# Fitting a minibinder to an archaeal FeS cluster biogenesis domain

A lone tyrosine stood out in the binding site, on a helix among exposed strands that mixed hydrophobic and charged side chains. It belonged to an FeS cluster biogenesis domain-containing protein from an ANME-2 cluster archaeon, the target for an 85-residue minibinder.

Target sequence: MTELIVDDKAIAFIKAELKRANSPAARLFVTGGGCCQHLDIAVVEKEIARDIKHVKDGVTFHVEKYLDDNTFSLEITFDEKREVLSATINYKSC

Starting binder: QSIYDIFNSLKGLDLGSIQLSIMYGGKIARLRVYPDNDDKEEFDKLYEILKKEFENHPDYTLERLEKKDKDGDPFIEIILRRKNQ

Here is the predicted structure of the unmutated complex.
Amino acid sequence: MTELIVDDKAIAFIKAELKRANSPAARLFVTGGGCCQHLDIAVVEKEIARDIKHVKDGVTFHVEKYLDDNTFSLEITFDEKREVLSATINYKSC
Amino acid sequence: QSIYDIFNSLKGLDLGSIQLSIMYGGKIARLRVYPDNDDKEEFDKLYEILKKEFENHPDYTLERLEKKDKDGDPFIEIILRRKNQ
């Protein structure tokens, strides 16, 4: 089970987005292809069945099974200068 | 404002898992849909509404993709991308 590392400002941003979307949870998943894969974060009401549930700092995160199985950690920070989330995937293999 | 209104309208159409990306700071709006049943007619109606709203939009382009995720589950993605000025 992967470790979620989410800084305080990222948690605050995600909570605000969940409120704006009237959504109970966030989903963490991989997007892109080939050499350009990256972590995406979405607001979601209904997760997919194989997602792995995490609760971190009062936020429910549904983590894509691929990510949960293949990573040591998922790190999410808030880039204050750009006012967007930033993410790092720490894959187990290679 | 309008992307959240779209997201909430989608939640009213029992389409399975609907996911709105919050990573892109307004440059890209990514909606990912994992249908519970192959309810293509309702999804097609929704997509036509979005297409009609955005096909000539001054600020955004609209794209529709059909893919499988890393676990082999099929999904549909709708991507609104802000045009460069």

All structures and binding outcomes described here were computed, and none was measured. Each mutant was built on, and compared with, the best design up to that point, called the parent.

## R30->E and D73->N

Binder R30, in the second strand, rested on target T31 and formed a salt bridge with D40. Binder D73, in the fourth strand, paired with target R50. Given R30->E and D73->N, the model expected essentially unaltered binding, and the parent was kept.

E30 put a negative charge near target D40, N73 only grazed I48, and binder Y24 lost its hold on D40. Binder I22 and K70 picked up contacts with target I14 and Q37, respectively. These may have compensated, or the two salt bridges may have been worth little.

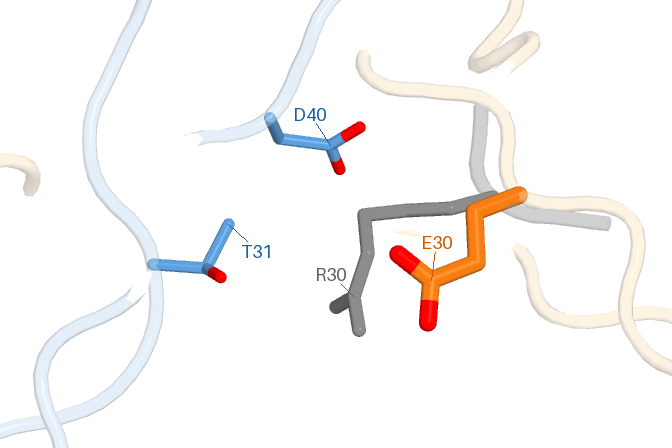
R30->E beside target T31 and D40, with the old side chain in gray, the new one in orange and target residues in blue. Dashes in these pictures mark polar contacts in a single prediction; the description keeps to bonds found in a majority of the models.

## D36->G

Binder D36, in a loop, formed a salt bridge with target K46. Relative to the parent, D36->G made the predicted interaction neither stronger nor weaker, and it was not retained.

G36 had no lasting contact with the target. Exposed ion pairs often gain little over the same charges solvated by water, which could explain why this one was dispensable.

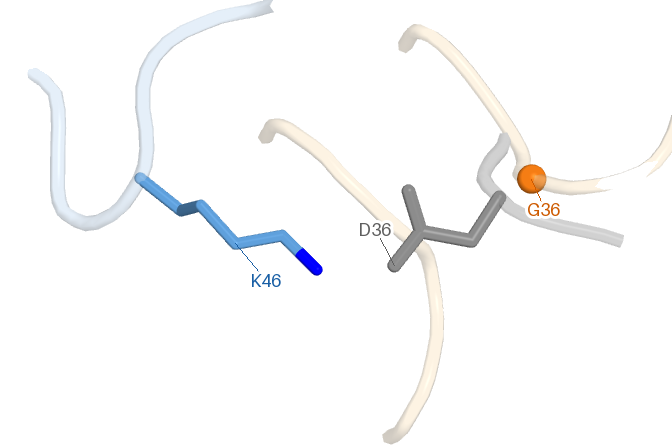
D36->G near target K46.

## L20->I and S21->L

In the binder's first strand, L20 lay against target V43 and shared a backbone hydrogen bond with it, while S21 hydrogen-bonded to D40. The modelling suggested that L20->I with S21->L might render the binder less potent, so the parent stood.

The binder shifted on the target. L21 found F29, A42 and V44, but I20 lost the backbone bond, binder F7 left A21 and V43, and binder S17 released the K46 backbone. The new hydrophobic contacts apparently did not pay for the disturbed strand pairing, though neither mutation could be blamed alone.

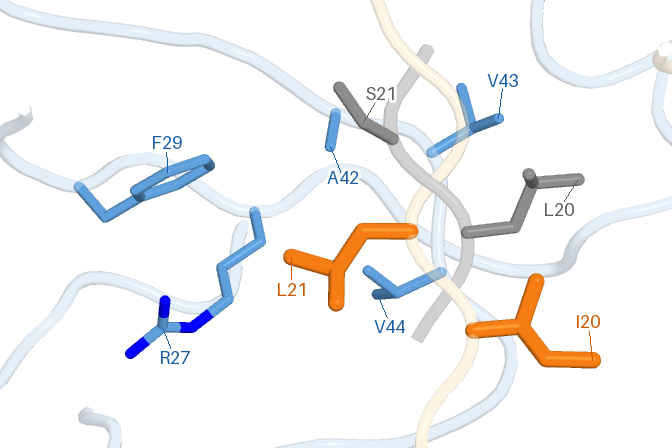
L20->I and S21->L with target R27, F29, A42, V43 and V44, the old binder laid onto the new pose.

## K11->P and I22->M

Binder K11, in the first helix, hydrogen-bonded to the backbone of target A21 and N22 and formed a salt bridge with E45. Binder I22, in a loop, nestled among E17, I41, V43 and L85, with a backbone bond to I41. On a quick computational pass, K11->P with I22->M seemed to hurt binding severely, and the pair was discarded.

The mutant could not be placed reliably on the target. Proline removes the charge and tends to disrupt helices, while methionine is longer and more flexible than isoleucine. Either could have contributed.

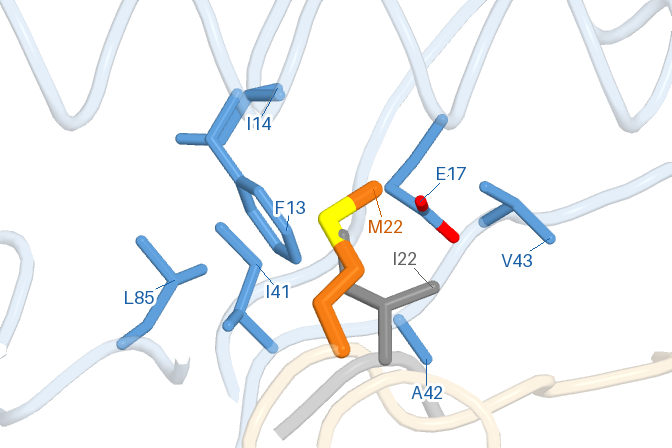
I22->M among target F13, I14, E17, I41, V43 and L85.

## N8->W

Binder N8, in the first helix, only brushed target A21 and N22. Against the target, the N8->W form was predicted to perform on a par with the parent, which remained in place.

W8 lay against A21 and hydrogen-bonded to its backbone, and binder D14 gained a salt bridge with K46. However, binder F7 lost A21 and V43, and Q19 lost its bond to target R27. The large ring appeared to trade one set of contacts for another.

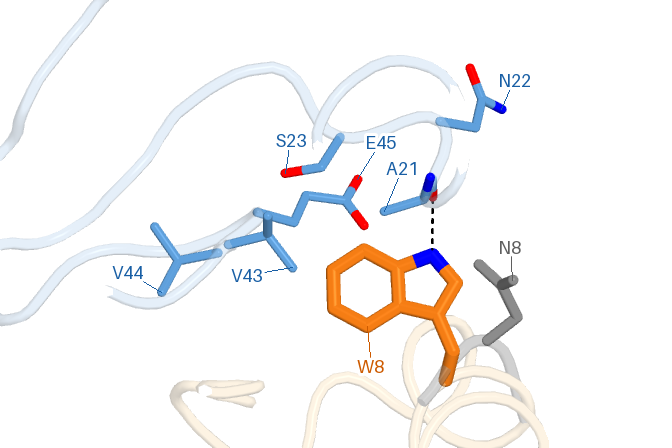
N8->W near target A21, N22, S23 and V43.

## K11->Y

This mutation changed only binder K11, the partner of target E45 and of the A21 and N22 backbone. Given K11->Y, the model expected greatly diminished binding, and the lysine was kept.

Again no trustworthy arrangement of the complex emerged. Tyrosine, like proline, lacks a flexible chain ending in a positive charge, suggesting that this spot called for both reach and charge. Losing K11 might therefore have accounted for the earlier double mutant's result, although I22->M was never tested alone.

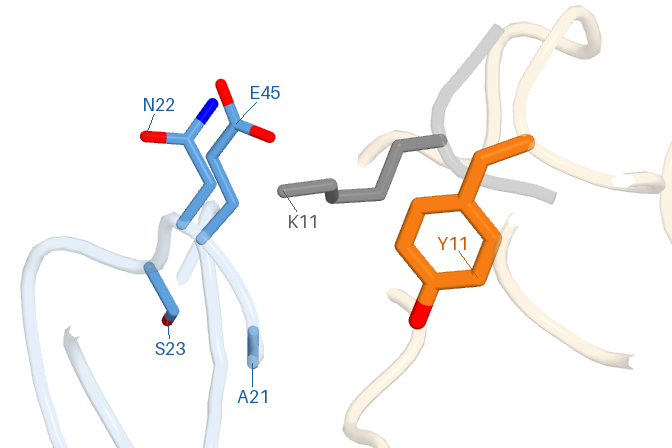
K11->Y near target A21, N22, S23 and E45, the mutant laid onto the parent's pose.

## F7->Y

Binder F7, in the first helix, covered target A21 and V43. Relative to the parent, F7->Y made the predicted interaction stronger, and this mutant became the new parent.

Y7 kept both contacts and added a hydrogen bond to target S23. Binder K11 also reached S23, and R32 bonded to the V30 backbone, while the bridge from binder R30 to D40 lapsed. Tyrosine probably suited this border between hydrophobic and polar surface, supplying a hydroxyl without giving up the ring.

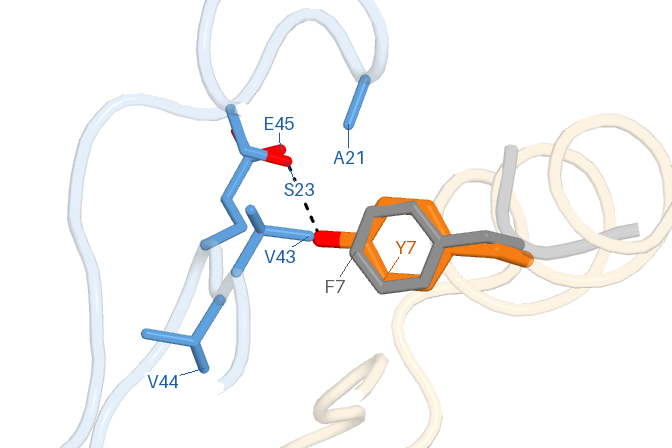
F7->Y against target A21, S23 and V43.

## I22->Y

In the new parent, binder I22 touched target E17, I41 and L85 and kept its backbone bond with I41. The calculation indicated that I22->Y might render the binder less potent, and it was dropped.

Y22 lay against E17 and hydrogen-bonded to it, but lost I41, L85 and the backbone pairing. The ring was probably too bulky for this hydrophobic patch, and one polar contact seemed a poor substitute for a close fit.

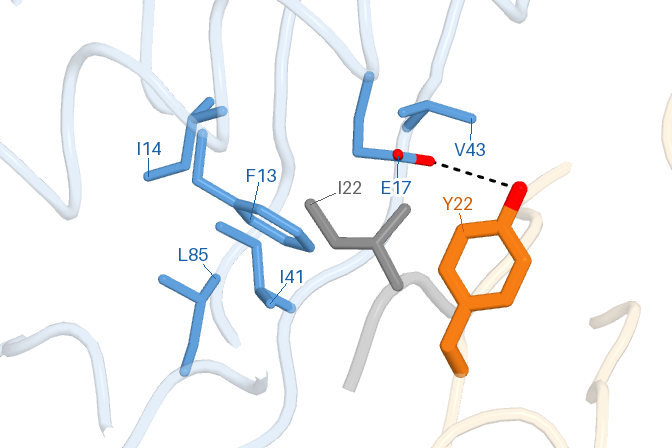
I22->Y among target I14, E17, I41 and L85.

## N8->Q and D73->Q

Binder N8 made only glancing contact with target A21, and binder D73 held its salt bridge with R50. At first computational look, N8->Q with D73->Q seemed to help binding, and both were carried forward.

Q8, one methylene longer than asparagine, reached the A21 backbone, and Q73 hydrogen-bonded to R50. Binder D14 paired with K46 and K70 touched V30, while K11 lost S23. Glutamine may have supplied reach without tryptophan's bulk, but W8 had made the same backbone bond to no net benefit, and the credit could not be divided between the mutations.

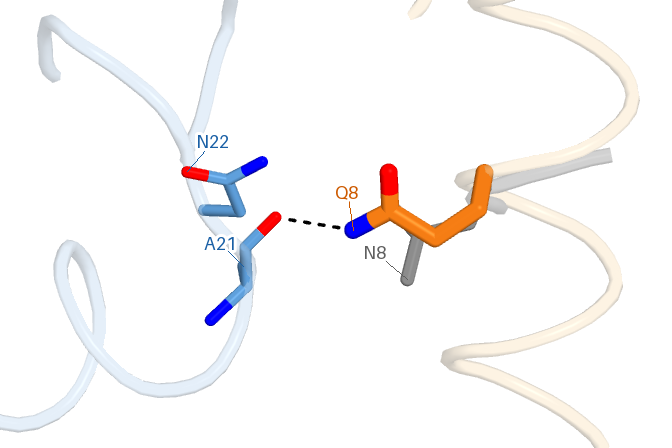
N8->Q beside target A21 and N22.

## M23->L

Binder M23, in the loop after the first strand, leaned on target D40, I41 and L85. Against the target, the M23->L form was computed to perform about as well as the parent, so methionine stayed.

L23 kept all three neighbours and added a backbone hydrogen bond with L85. The position seemed to accept either medium-sized hydrophobic side chain, with no evident reward for the extra bond.

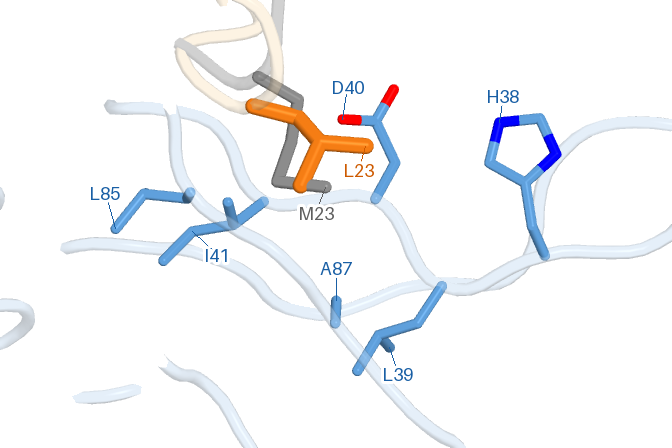
M23->L beside target D40, I41 and L85.

## Q19->L

Binder Q19, in the first strand, hydrogen-bonded to target R27 and lay against R27 and V44. Given Q19->L, the model expected diminished binding, and the parent was retained.

L19 touched a broader patch, comprising R27, F29, A42, V44 and I48, but could not hydrogen-bond to the arginine. Binder R32 and K70 also lost target V30. Covering a charged group without offering it a polar partner may have cost more than the added packing returned.

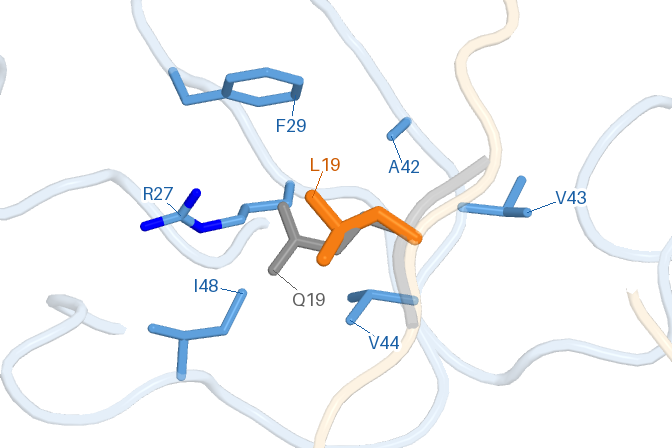
Q19->L among target R27, F29, A42, V44 and I48.

## K70->F

Binder K70, in the third strand, lay against target V30, Q37 and the site's tyrosine, Y66. Relative to the parent, K70->F strengthened the modelled interaction and was adopted.

F70 sat against V30, E64 and Y66. Binder Y34 gained a hydrogen bond to target R27, the backbone of binder D71 bonded to R50, and D69 and D71 no longer crowded the like charge of E64. The lysine had apparently served as a packing group, a role better filled by an aromatic ring beside valine and tyrosine.

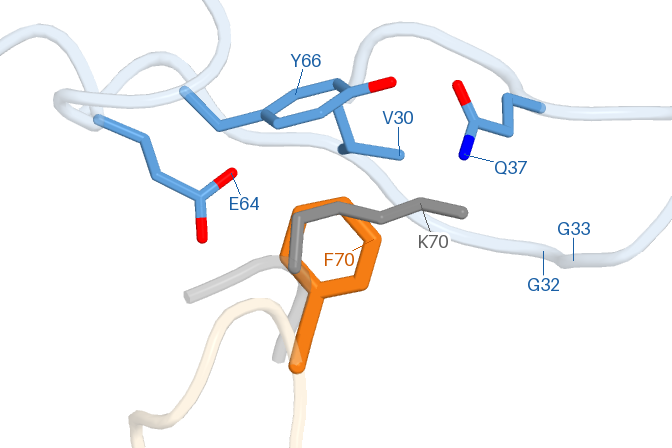
K70->F with target V30, Q37, E64 and Y66.

## F70->Y and D71->T

Binder F70 contacted target V30, E64 and Y66. The neighbouring loop residue, D71, touched Y66 and held R50 through a salt bridge and a backbone bond. By prediction, F70->Y with D71->T might leave the binder less potent, and neither was kept.

Y70 merely skimmed V30 and G32, T71 had no consistent partner, and binder Y34 no longer lay against R27. This corner of the interface seemed to have loosened, whether from the added hydroxyl, the lost carboxylate or both.

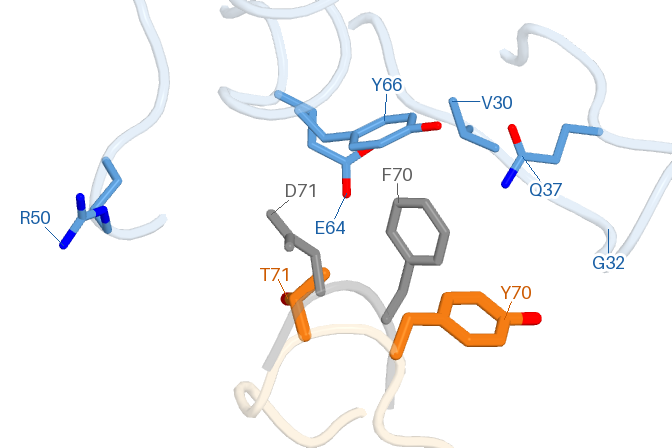
F70->Y and D71->T near target V30, G32, R50, E64 and Y66.

## G16->F

Binder G16, in the loop before the first strand, had only slight contact with target K46. A quick computational pass suggested that G16->F hurt binding, so glycine remained.

F16 likewise only brushed K46, and binder Y7 regained a bond to S23 that had lapsed. The contacts did not explain the result. The loop may have needed a backbone conformation that glycine adopts more easily.

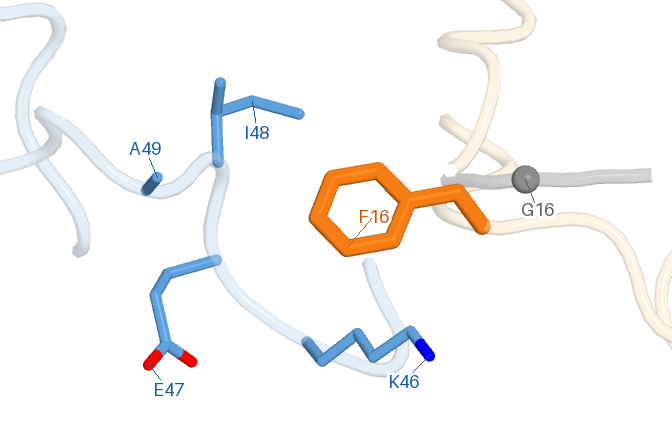
G16->F near target K46, E47, I48 and A49.

## S17->E

Binder S17, in the first strand, hydrogen-bonded to the backbone of target K46. Against the target, the S17->E form was predicted to perform far worse than the parent and was set aside.

E17 of the binder instead formed a salt bridge with target R82, outside the usual site. Binder Q19 and Y34 no longer lay against R27, and D36 lost K46. A long acidic side chain probably could not stand in for a small hydroxyl so close to the target backbone, and the binder sat differently.

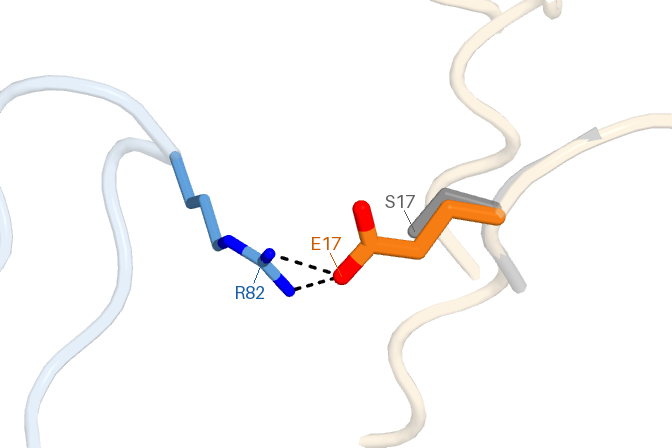
S17->E with target R82, the old binder laid onto the new pose.

## G26->A and K68->R

Neither binder G26, in a loop, nor K68, in the third strand, had a stable contact with the target. Given G26->A and K68->R, the model expected improved binding, and both were kept.

A26 still had no partner, and R68 only grazed target G32. Elsewhere, binder Y4 settled against E17, Y7 bonded to S23, and S21 bonded to the I41 backbone. The mutated residues' own contacts did not explain the gain. Alanine may have stiffened the loop, but the two effects were not separated.

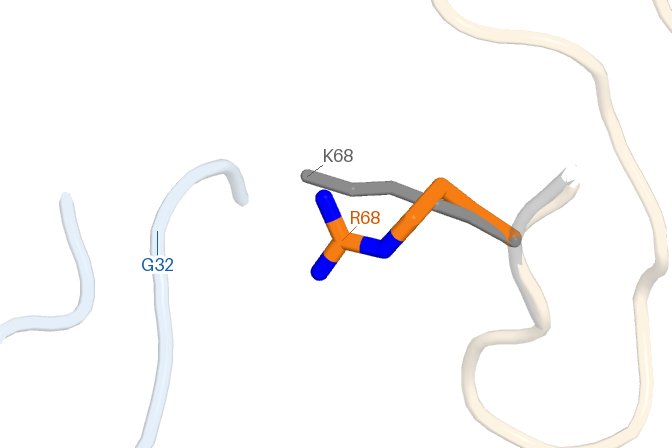
K68->R near target G32.

## The resulting design

The best design overall carried F7->Y, N8->Q, G26->A, K68->R, K70->F and D73->Q. It was predicted to bind far better than the starting binder, with a confidently modelled interface.

Final binder: QSIYDIYQSLKGLDLGSIQLSIMYGAKIARLRVYPDNDDKEEFDKLYEILKKEFENHPDYTLERLEKRDFDGQPFIEIILRRKNQ

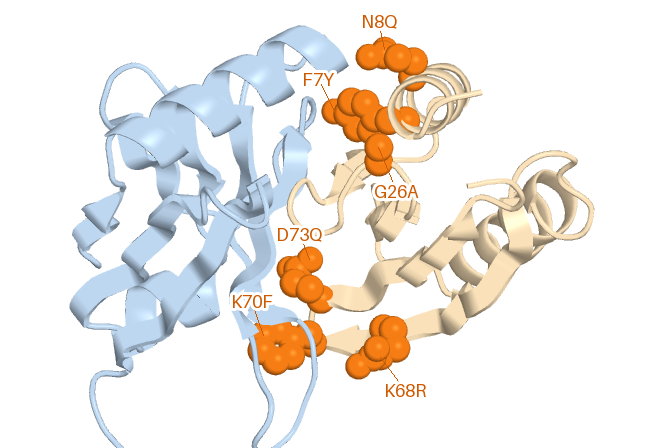
The final complex, with the target in pale blue, the binder in pale orange and the side chains that differ from the start as orange spheres.

## What the target wanted from a binder

The predictions favored a binder strand and adjoining loop paired with the target backbone, through binder L20 at V43 and I22 at I41. Position 22 suited a compact hydrophobic side chain, and position 23 accepted methionine or leucine. Along the strand, the favored residues were polar: a small S17 for the K46 backbone, Q19 for target R27, and S21 for D40 and the I41 backbone.

On the first helix, the predictions favored tyrosine at 7, covering target A21 and V43 while reaching S23, and lysine at 11, facing E45. Near target V30 and Y66 they favored phenylalanine at 70, with D71 holding R50. Glutamines at 8 and 73, like A26 and R68, were supported only as pairs.

The salt bridges of binder R30, D36 and D73 appeared expendable. The changes to avoid, by prediction, were replacing K11, adding an aromatic ring at 16 or 22, placing glutamate at 17, and trading the first strand's hydrogen bonds for more hydrophobic contact.